Side-chain swaps in a minibinder for a heptose bisphosphate phosphatase

A surface made mostly of loops, with charged groups and exposed backbone among a few nonpolar side chains, is already well served by water. A binder has to make up for the water it displaces. That is the problem at this site on D,D-heptose 1,7-bisphosphate phosphatase from Alphaproteobacteria.

The target sequence is: MPMREPFLVLLDRDGTINIDRHYLGDPAGLEFLPGALDGLTALRDAGAVLAIVTNQSGIGRGMFDREQADTVNDHLLAMLGAHGVEIAHVALCPHAPDEGCDCRKPAPGLAVEAAAATGLPLAQAWVIGDKSSDTGLADAVGARGILITADRLASPAEHFTARDLVEAAAIILAEQ

The starting minibinder, 74 residues long, is: QEEEEEREKERSLKKHLRKVAEKMLKKIEKKDPEKAKEYRKILELIDEMDYDTADSLLYSIHLEAFPDDDDFDR

In silico complex, binder last:
């Protein structure tokens, strides 16, 4: 049976795994994007260790509290777990954009936290997300970035683009 | 039963959206009370909106409350 070396995949939550909903503070609003489960399953089968890195400025703005955010994340992990997908770590930035912190993407804090929690190096990691802050995080830590976007022609040339997690998984598997 | 469960889910989500919207409307009210009044009128109809329409309303209110916020794609 093939030996697979584990590698870290850092995943944005909203707009990458689940539908982006503004200030999502209620688990009832969680809904997978098309291809998310299939893509994550393919990454798991390839030896990826999956971690979530998410900005949740709703906490810093008082739209919901940390307990509500943790409940949403716990529910997402349960939904993924019911389909056999494990998330090794959730790194969350609770700050509003104007608070000044080291964790709000593209700052490196969430990626550093996830690497420490999993014991896997950032140099071989991937960052997948639907915003420039996600590919900026990849740049900040020396990882490789994939931008989830329907508009490949508008994407920066220095990062891979994918329409969904199925395509992102295919890119990663081809580059490993 | 499936239709009833979906209606209950939407009511719960809209209740949350209404709470979040009101926090932003208090901020808007300080600088533009007539705009806040207009949004509150629309928000009274939230139970008759589909969820995507309600979420778009929240986004519009957010932009009014936090015009320089880059958390939302513009």
């Amino acid at each position: 049976m093939p030996m697979r070396e584990p590698f870290l995949v850092l995943l944005d939550r909203d707009g990458t795994i689940n539908i982006d909903r503004h200030y999502l503070g209620d688990p009832a609003g969680l809904e997978f994007l098309p291809g998310a489960l299939d893509g994550l399953t393919a990454l798991r089968d390839a030896g990826a260790v999956l971690a979530i890195v998410t900005n949740q400025s709703g906490i810093g703005r008082g739209m919901f509290d940390r307990e509500q955010a943790d409940t949403v994340n716990d529910h997402l992990l349960a939904m993924l777990g019911a389909h056999g997908v494990e998330i090794a770590h959730v790194a969350l930035c609770p700050h509003a954009p104007d608070e000044g912190c080291d964790c709000r993407k593209p700052a490196p804090g969430l990626a550093v936290e996830a690497a420490a929690a999993t014991g896997l190096p950032l140099a071989q990691a991937w960052v997948i997300g639907d915003k420039s802050s996600d590919t900026g995080l990849a740049d900040a830590v020396g990882a490789r970035g994939i931008l989830i976007t329907a508009d490949r022609l508008a994407s920066p040339a220095e990062h891979f683009t994918a329409r969904d997690l199925v395509e992102a998984a295919a890119i990663i598997l081809a580059e490993q | 039963q499936e239709e009833e469960e979906e209606r209950e889910k939407e009511r719960s989500l809209k209740k949350h959206l209404r709470k979040v919207a009101e926090k932003m409307l208090k901020k808007i009210e300080k600088k533009d009370p007539e705009k806040a009044k207009e949004y509150r009128k629309i928000l009274e109809l939230i139970d008759e909106m589909d969820y995507d329409t309600a979420d778009s309303l929240l986004y519009s209110i957010h932009l009014e409350a936090f015009p320089d916020d880059d958390d939302f794609d513009r």

The binder's first helix runs past target A28, D26, Y23 and M63. Its third helix lies against target H22 and Y23, and its acidic tail reaches target R61 and R104. Each variant is built on, and compared with, the best design so far, which I call the template, and swaps always name binder residues. All structures here are predicted, and the binding outcomes are computed from them, not measured.

The H16Q variant is predicted to bind less strongly than the template. Binder H16, in the first helix, hydrogen bonds to the backbone of target Y23 and G25 and rests against G25. Glutamine can also donate hydrogen bonds, but it may fit less well than the flat ring in this setting. The variant has no reliable pose to check that against.

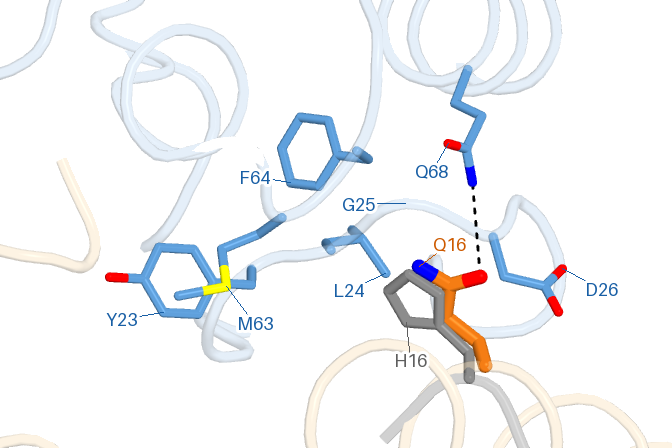
H16Q near target Y23, G25 and D26, with the old side chain gray, the new one orange and target residues blue. In every panel, a dashed line is a polar contact in that particular model; the text goes by what most predictions agree on, which may be fewer bonds.

Taken together, S12N, K23W, D55S and F66M appear to disfavor binding heavily in the prediction. In the template, binder S12 hydrogen bonds to target D26, binder K23 to the backbone of target G62, and binder D55 to target H22, while binder F66 leans on target R61 and M63. Both contacting helices and the tail change at once, and the variant cannot be placed with confidence, so no single swap takes the blame.

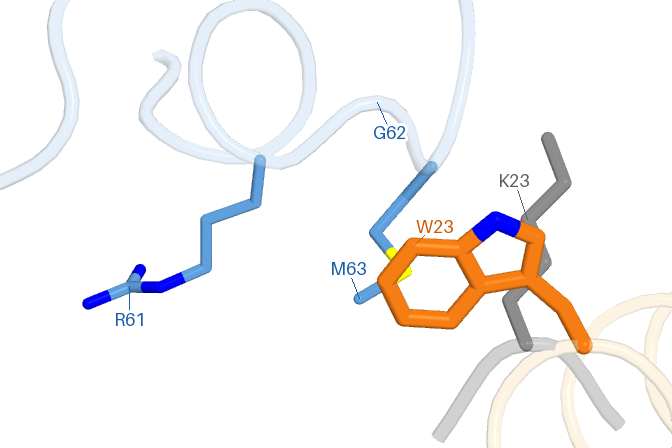
K23W beside target R61, G62 and M63, with the variant laid onto the template's pose.

The combination of K23S, Y51E, D55S and H62I seems to diminish predicted affinity sharply. The serines are probably too short for the old bonds to target G62 and H22. Binder position 51 gives up the ring that lay against target R21, and isoleucine cannot make the hydrogen bond from binder H62 to target Y23. Any of these could matter, and no dependable pose emerges.

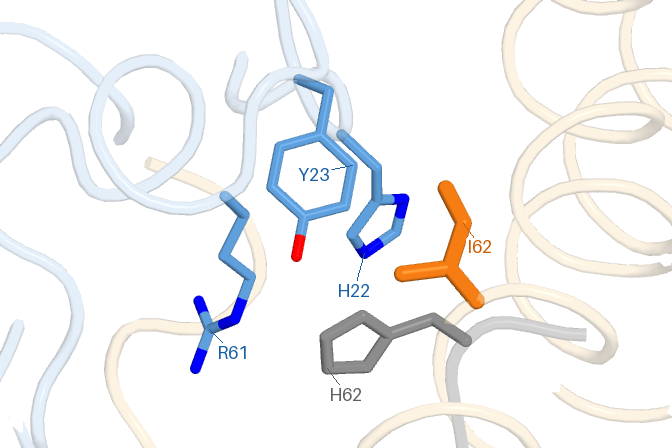
H62I near target H22, Y23 and R61, with the variant overlaid on the template's pose.

According to the prediction, D55Q makes the binder no better or worse at holding the target. The aspartate, in the third helix, bonds to both the side chain and backbone of target H22, and glutamine keeps only the side-chain bond. The pose shifts, so that binder H16 picks up that backbone while binder S12 lets go of target D26. Gains and losses may cancel, and the template stays.

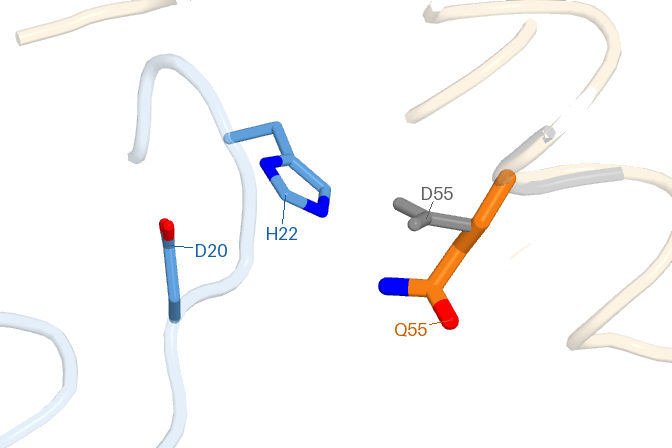
D55Q beside target D20 and H22, with the old binder laid onto the new pose.

With S12K, K23Y, L58D and D69Q, the modelled interaction loses a great deal of strength. Besides changing the partners of target D26 and G62, this variant puts a charge where binder L58 touched target H22 and neutralizes binder D69, which formed a salt bridge with target R61. Both are plausible costs, but the new pose is too uncertain to read.

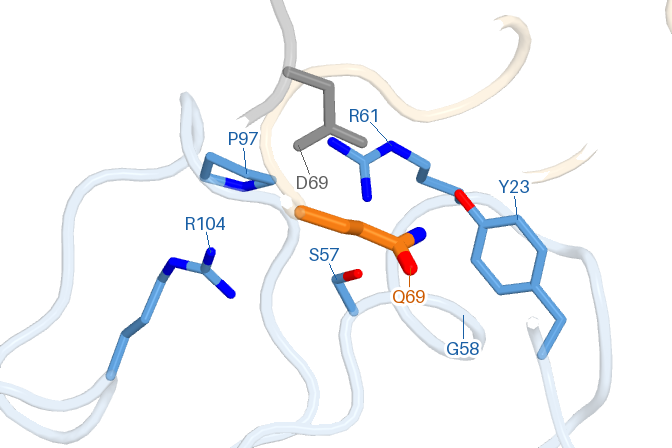
D69Q near target S57, R61 and R104, with the variant superposed on the template's pose.

As a group, K9M, L13R, Y51D and H62F are predicted to disfavor binding. Binder K9 touches target A28, and binder L13 covers target D26, A28 and G29, a patch that arginine may fit poorly. The other swaps remove the ring beside target R21 and the hydrogen bond to target Y23. Without a trustworthy pose, the cause stays open.

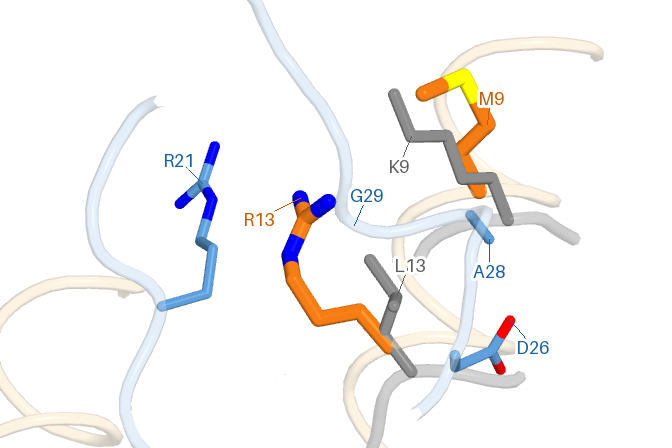
L13R and K9M near target R21, D26, A28 and G29.

Y59K seems to leave predicted affinity intact. The tyrosine, in the third helix, lies against target H22. Lysine keeps that contact, touches target R21 and donates a hydrogen bond to the backbone of target D20. However, binder V20 and M24 lose contact with target M63, which may offset the gain. The swap is not kept.

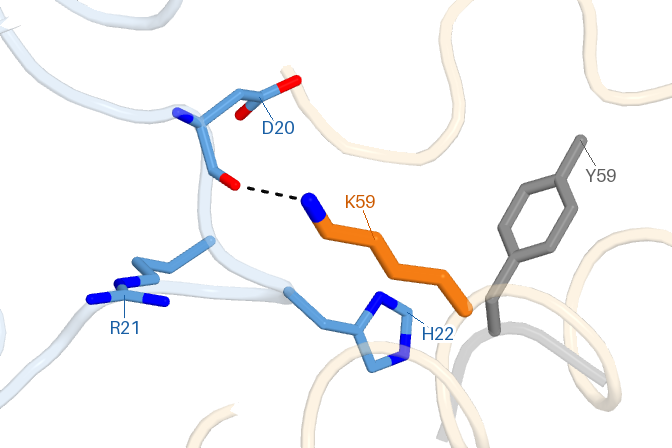
Y59K beside target D20, R21 and H22.

By the prediction, S12F makes the binder better at holding the target. Serine's hydrogen bond to target D26 gives way to a ring spread across target D26, A28 and G29. Alanine and glycine leave a shallow surface, and covering it is probably worth more than an exposed hydrogen bond. The pose also shifts, bringing binder L13 and H16 against target R21. This variant becomes the template.

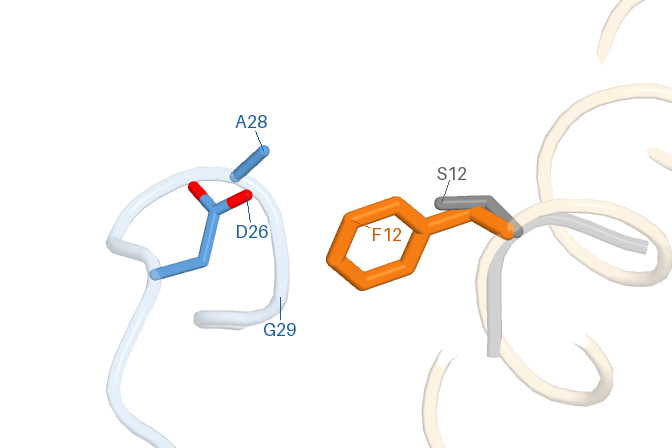
S12F against target D26, A28 and G29, with the old binder laid onto the new pose.

The interaction made by the V20A variant is computed to be far weaker than the template's. Binder V20 sits against target Y23 and M63, the most hydrophobic part of the site. The variant has no convincing placement, but I infer that trimming valine to a methyl group leaves that patch underfilled.

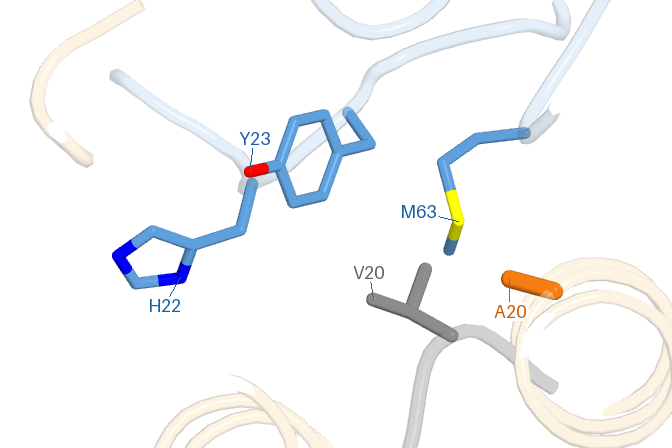
V20A near target H22, Y23 and M63.

Made together, V20Y, Y51E, H62Q and R74N are predicted to disfavor binding severely. In this template, binder R74 forms salt bridges with target D12, D20 and D130, which a short, neutral asparagine cannot do. Tyrosine may crowd the valine's space, and glutamine may not reproduce the bonds from binder H62 to target Y23 and R61. Binder Y51 only grazes target H22 by now. The pose is unresolved and the effects cannot be separated.

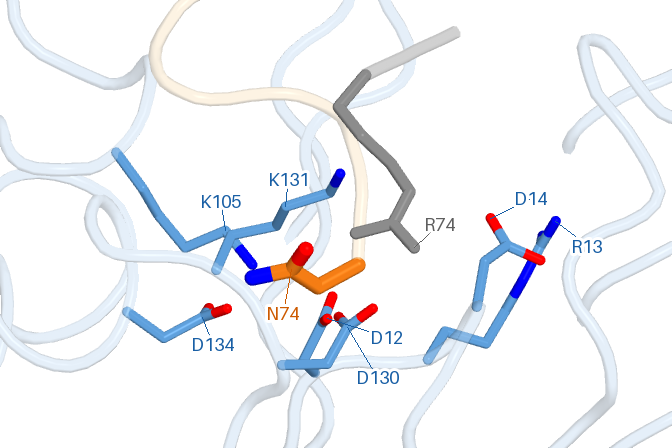
R74N near target D12, D14, D130 and K131, with the variant laid onto the template's pose.

E6R seems to leave the computed affinity where it is. Neither side chain, near the start of the first helix, makes a lasting contact with the target, which probably explains why reversing the charge does so little. The template is unchanged.

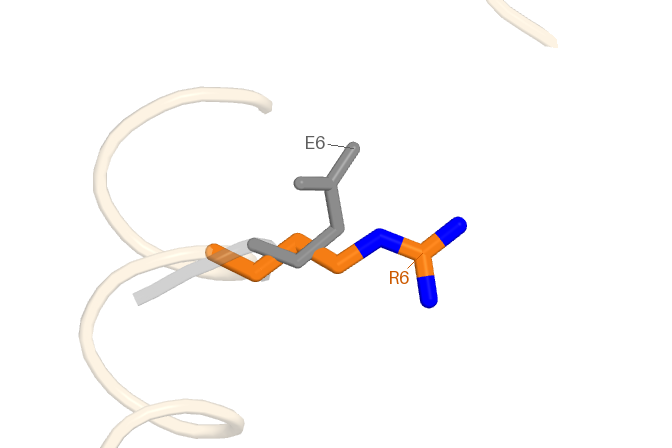
E6R, with no target residue close enough to be drawn.

According to the model, D73G improves the binder's hold. The tail aspartate hydrogen bonds to target H22 and touches target Y23, but it also sits near the negative charge of target D20. Glycine removes that repulsion, and its backbone bonds to target S57, while the backbone of binder F72 gains a bond to target H22. Charge relief and backbone freedom may both contribute. D73G joins S12F in the template.

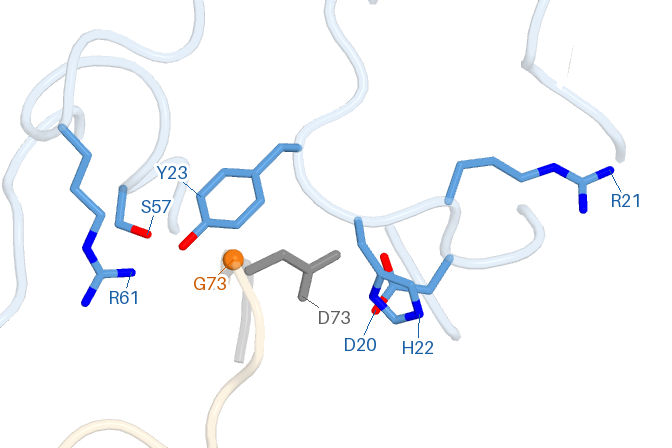
D73G among target D20, H22, Y23 and S57.

On this new template, the H16Q variant loses much of its predicted strength. Here the histidine bonds to the backbone of target R21 and H22 and touches target L24, whereas glutamine finds no stable partner. Binder V20 and M24 also come away from target M63, suggesting that the histidine helps seat the first helix in this design.

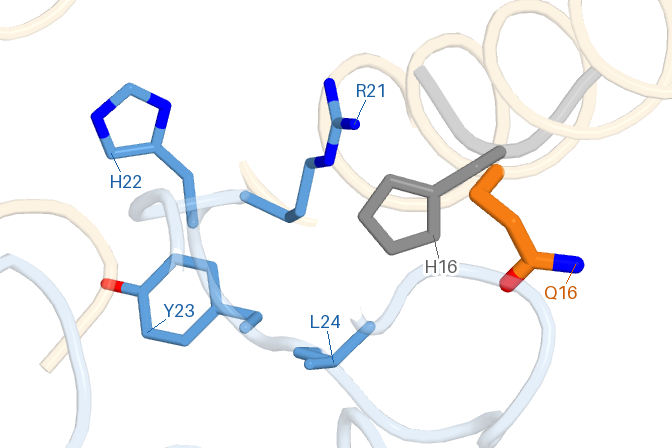
H16Q beside target R21, H22, Y23 and L24.

Taken as a set, E6R, K9F, H16Q and K27I appear to favor binding in the prediction. Binder K9 paired with target E31 while sitting near the like charge of target R21. Binder R6, at a previously idle position, now takes over both relationships, and binder F9 covers target G29. Binder Q16 gives up the histidine's backbone bonds and only brushes target D26. Binder I27 just reaches target M63, where lysine had no steady contact.

All four swaps are carried forward, although on earlier templates E6R alone is neutral and H16Q alone is harmful. Perhaps moving the cation frees binder position 9 for a ring, but no variant isolates that, and the contacts do not explain why losing the histidine is now tolerated.

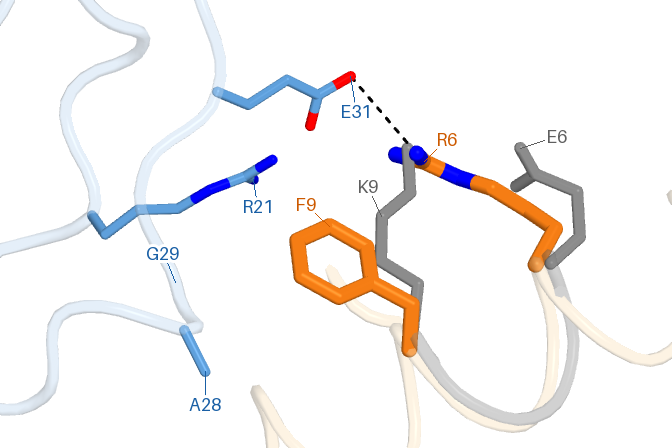
K9F and E6R near target R21, A28, G29 and E31.

F9E seems to diminish the expected affinity. The ring's contact with target G29 is exchanged for a salt bridge with target R21, but the new carboxylate also lies near target E31. With opposite target charges so close together, either charge at this position meets some repulsion, which a neutral ring presumably avoids. The template keeps F9.

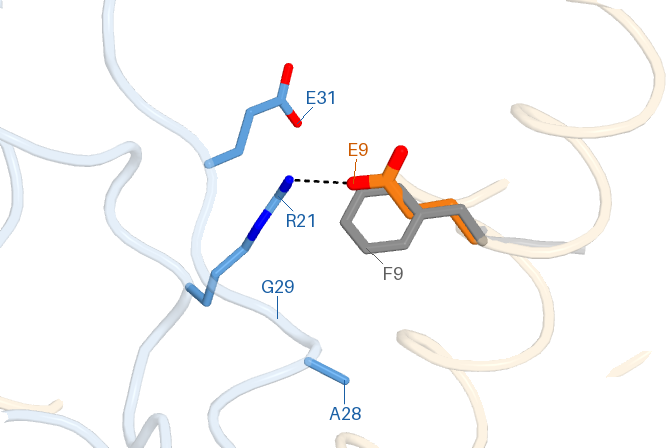
F9E near target R21, G29 and E31.

According to the prediction, R74N makes the binder far worse at holding the target. The terminal arginine bridges target D12, D20 and D130, hydrogen bonds to the backbone of target D14, and lies along target K131 despite their like charges. With asparagine, the binder has no well-defined pose. This time the swap stands alone, so the loss belongs to this position, most likely because the acidic cluster needs a long, positive side chain. R74 stays.

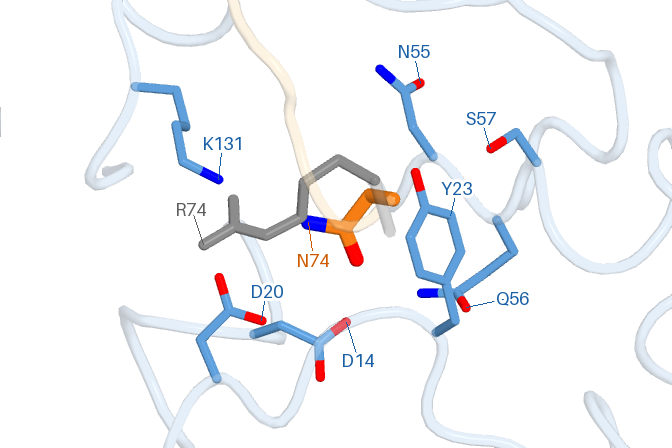
R74N among target D14, D20, S57 and K131.

The best design carries E6R, K9F, S12F, H16Q, K27I and D73G. It has a confidently modelled interface and is predicted to bind far better than the start.

Its sequence is: QEEEERREFERFLKKQLRKVAEKMLKIIEKKDPEKAKEYRKILELIDEMDYDTADSLLYSIHLEAFPDDDDFGR

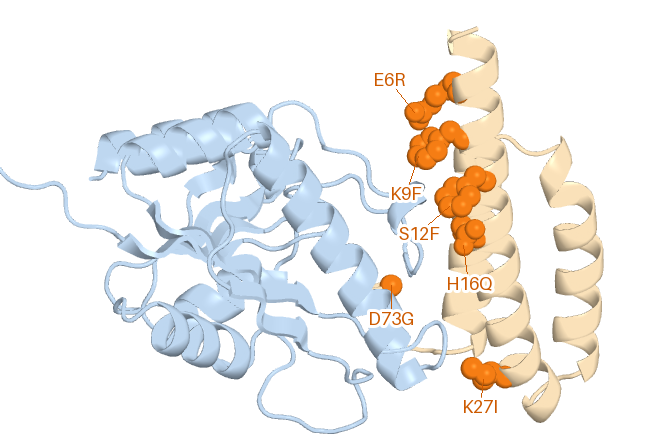
The whole final complex, with the target pale blue, the binder pale orange and side chains that differ from the start as orange spheres.

The predictions favor a binder that lays aromatic rings at positions 9 and 12 over the shallow surface around target A28 and G29, with binder R6 alongside to meet target E31. They favor nonpolar side chains like binder V20 and M24 against target Y23 and M63, and a tail ending in glycine and arginine that reaches target D12, D20 and D130. In between, binder position 55 accepts aspartate or glutamine as a hydrogen-bond partner for target H22. Binder H62 bonds to target Y23, and binder D69 and D71 pair with target R61 and R104, though none of these three is tested alone.

The predictions argue against shrinking binder V20, replacing binder R74 with a short neutral residue, or placing acids at binder positions 9 and 73, next to the target's own. They also favor keeping histidine at binder position 16 when nothing else changes, since glutamine is tolerated there only in company with the other first-helix swaps.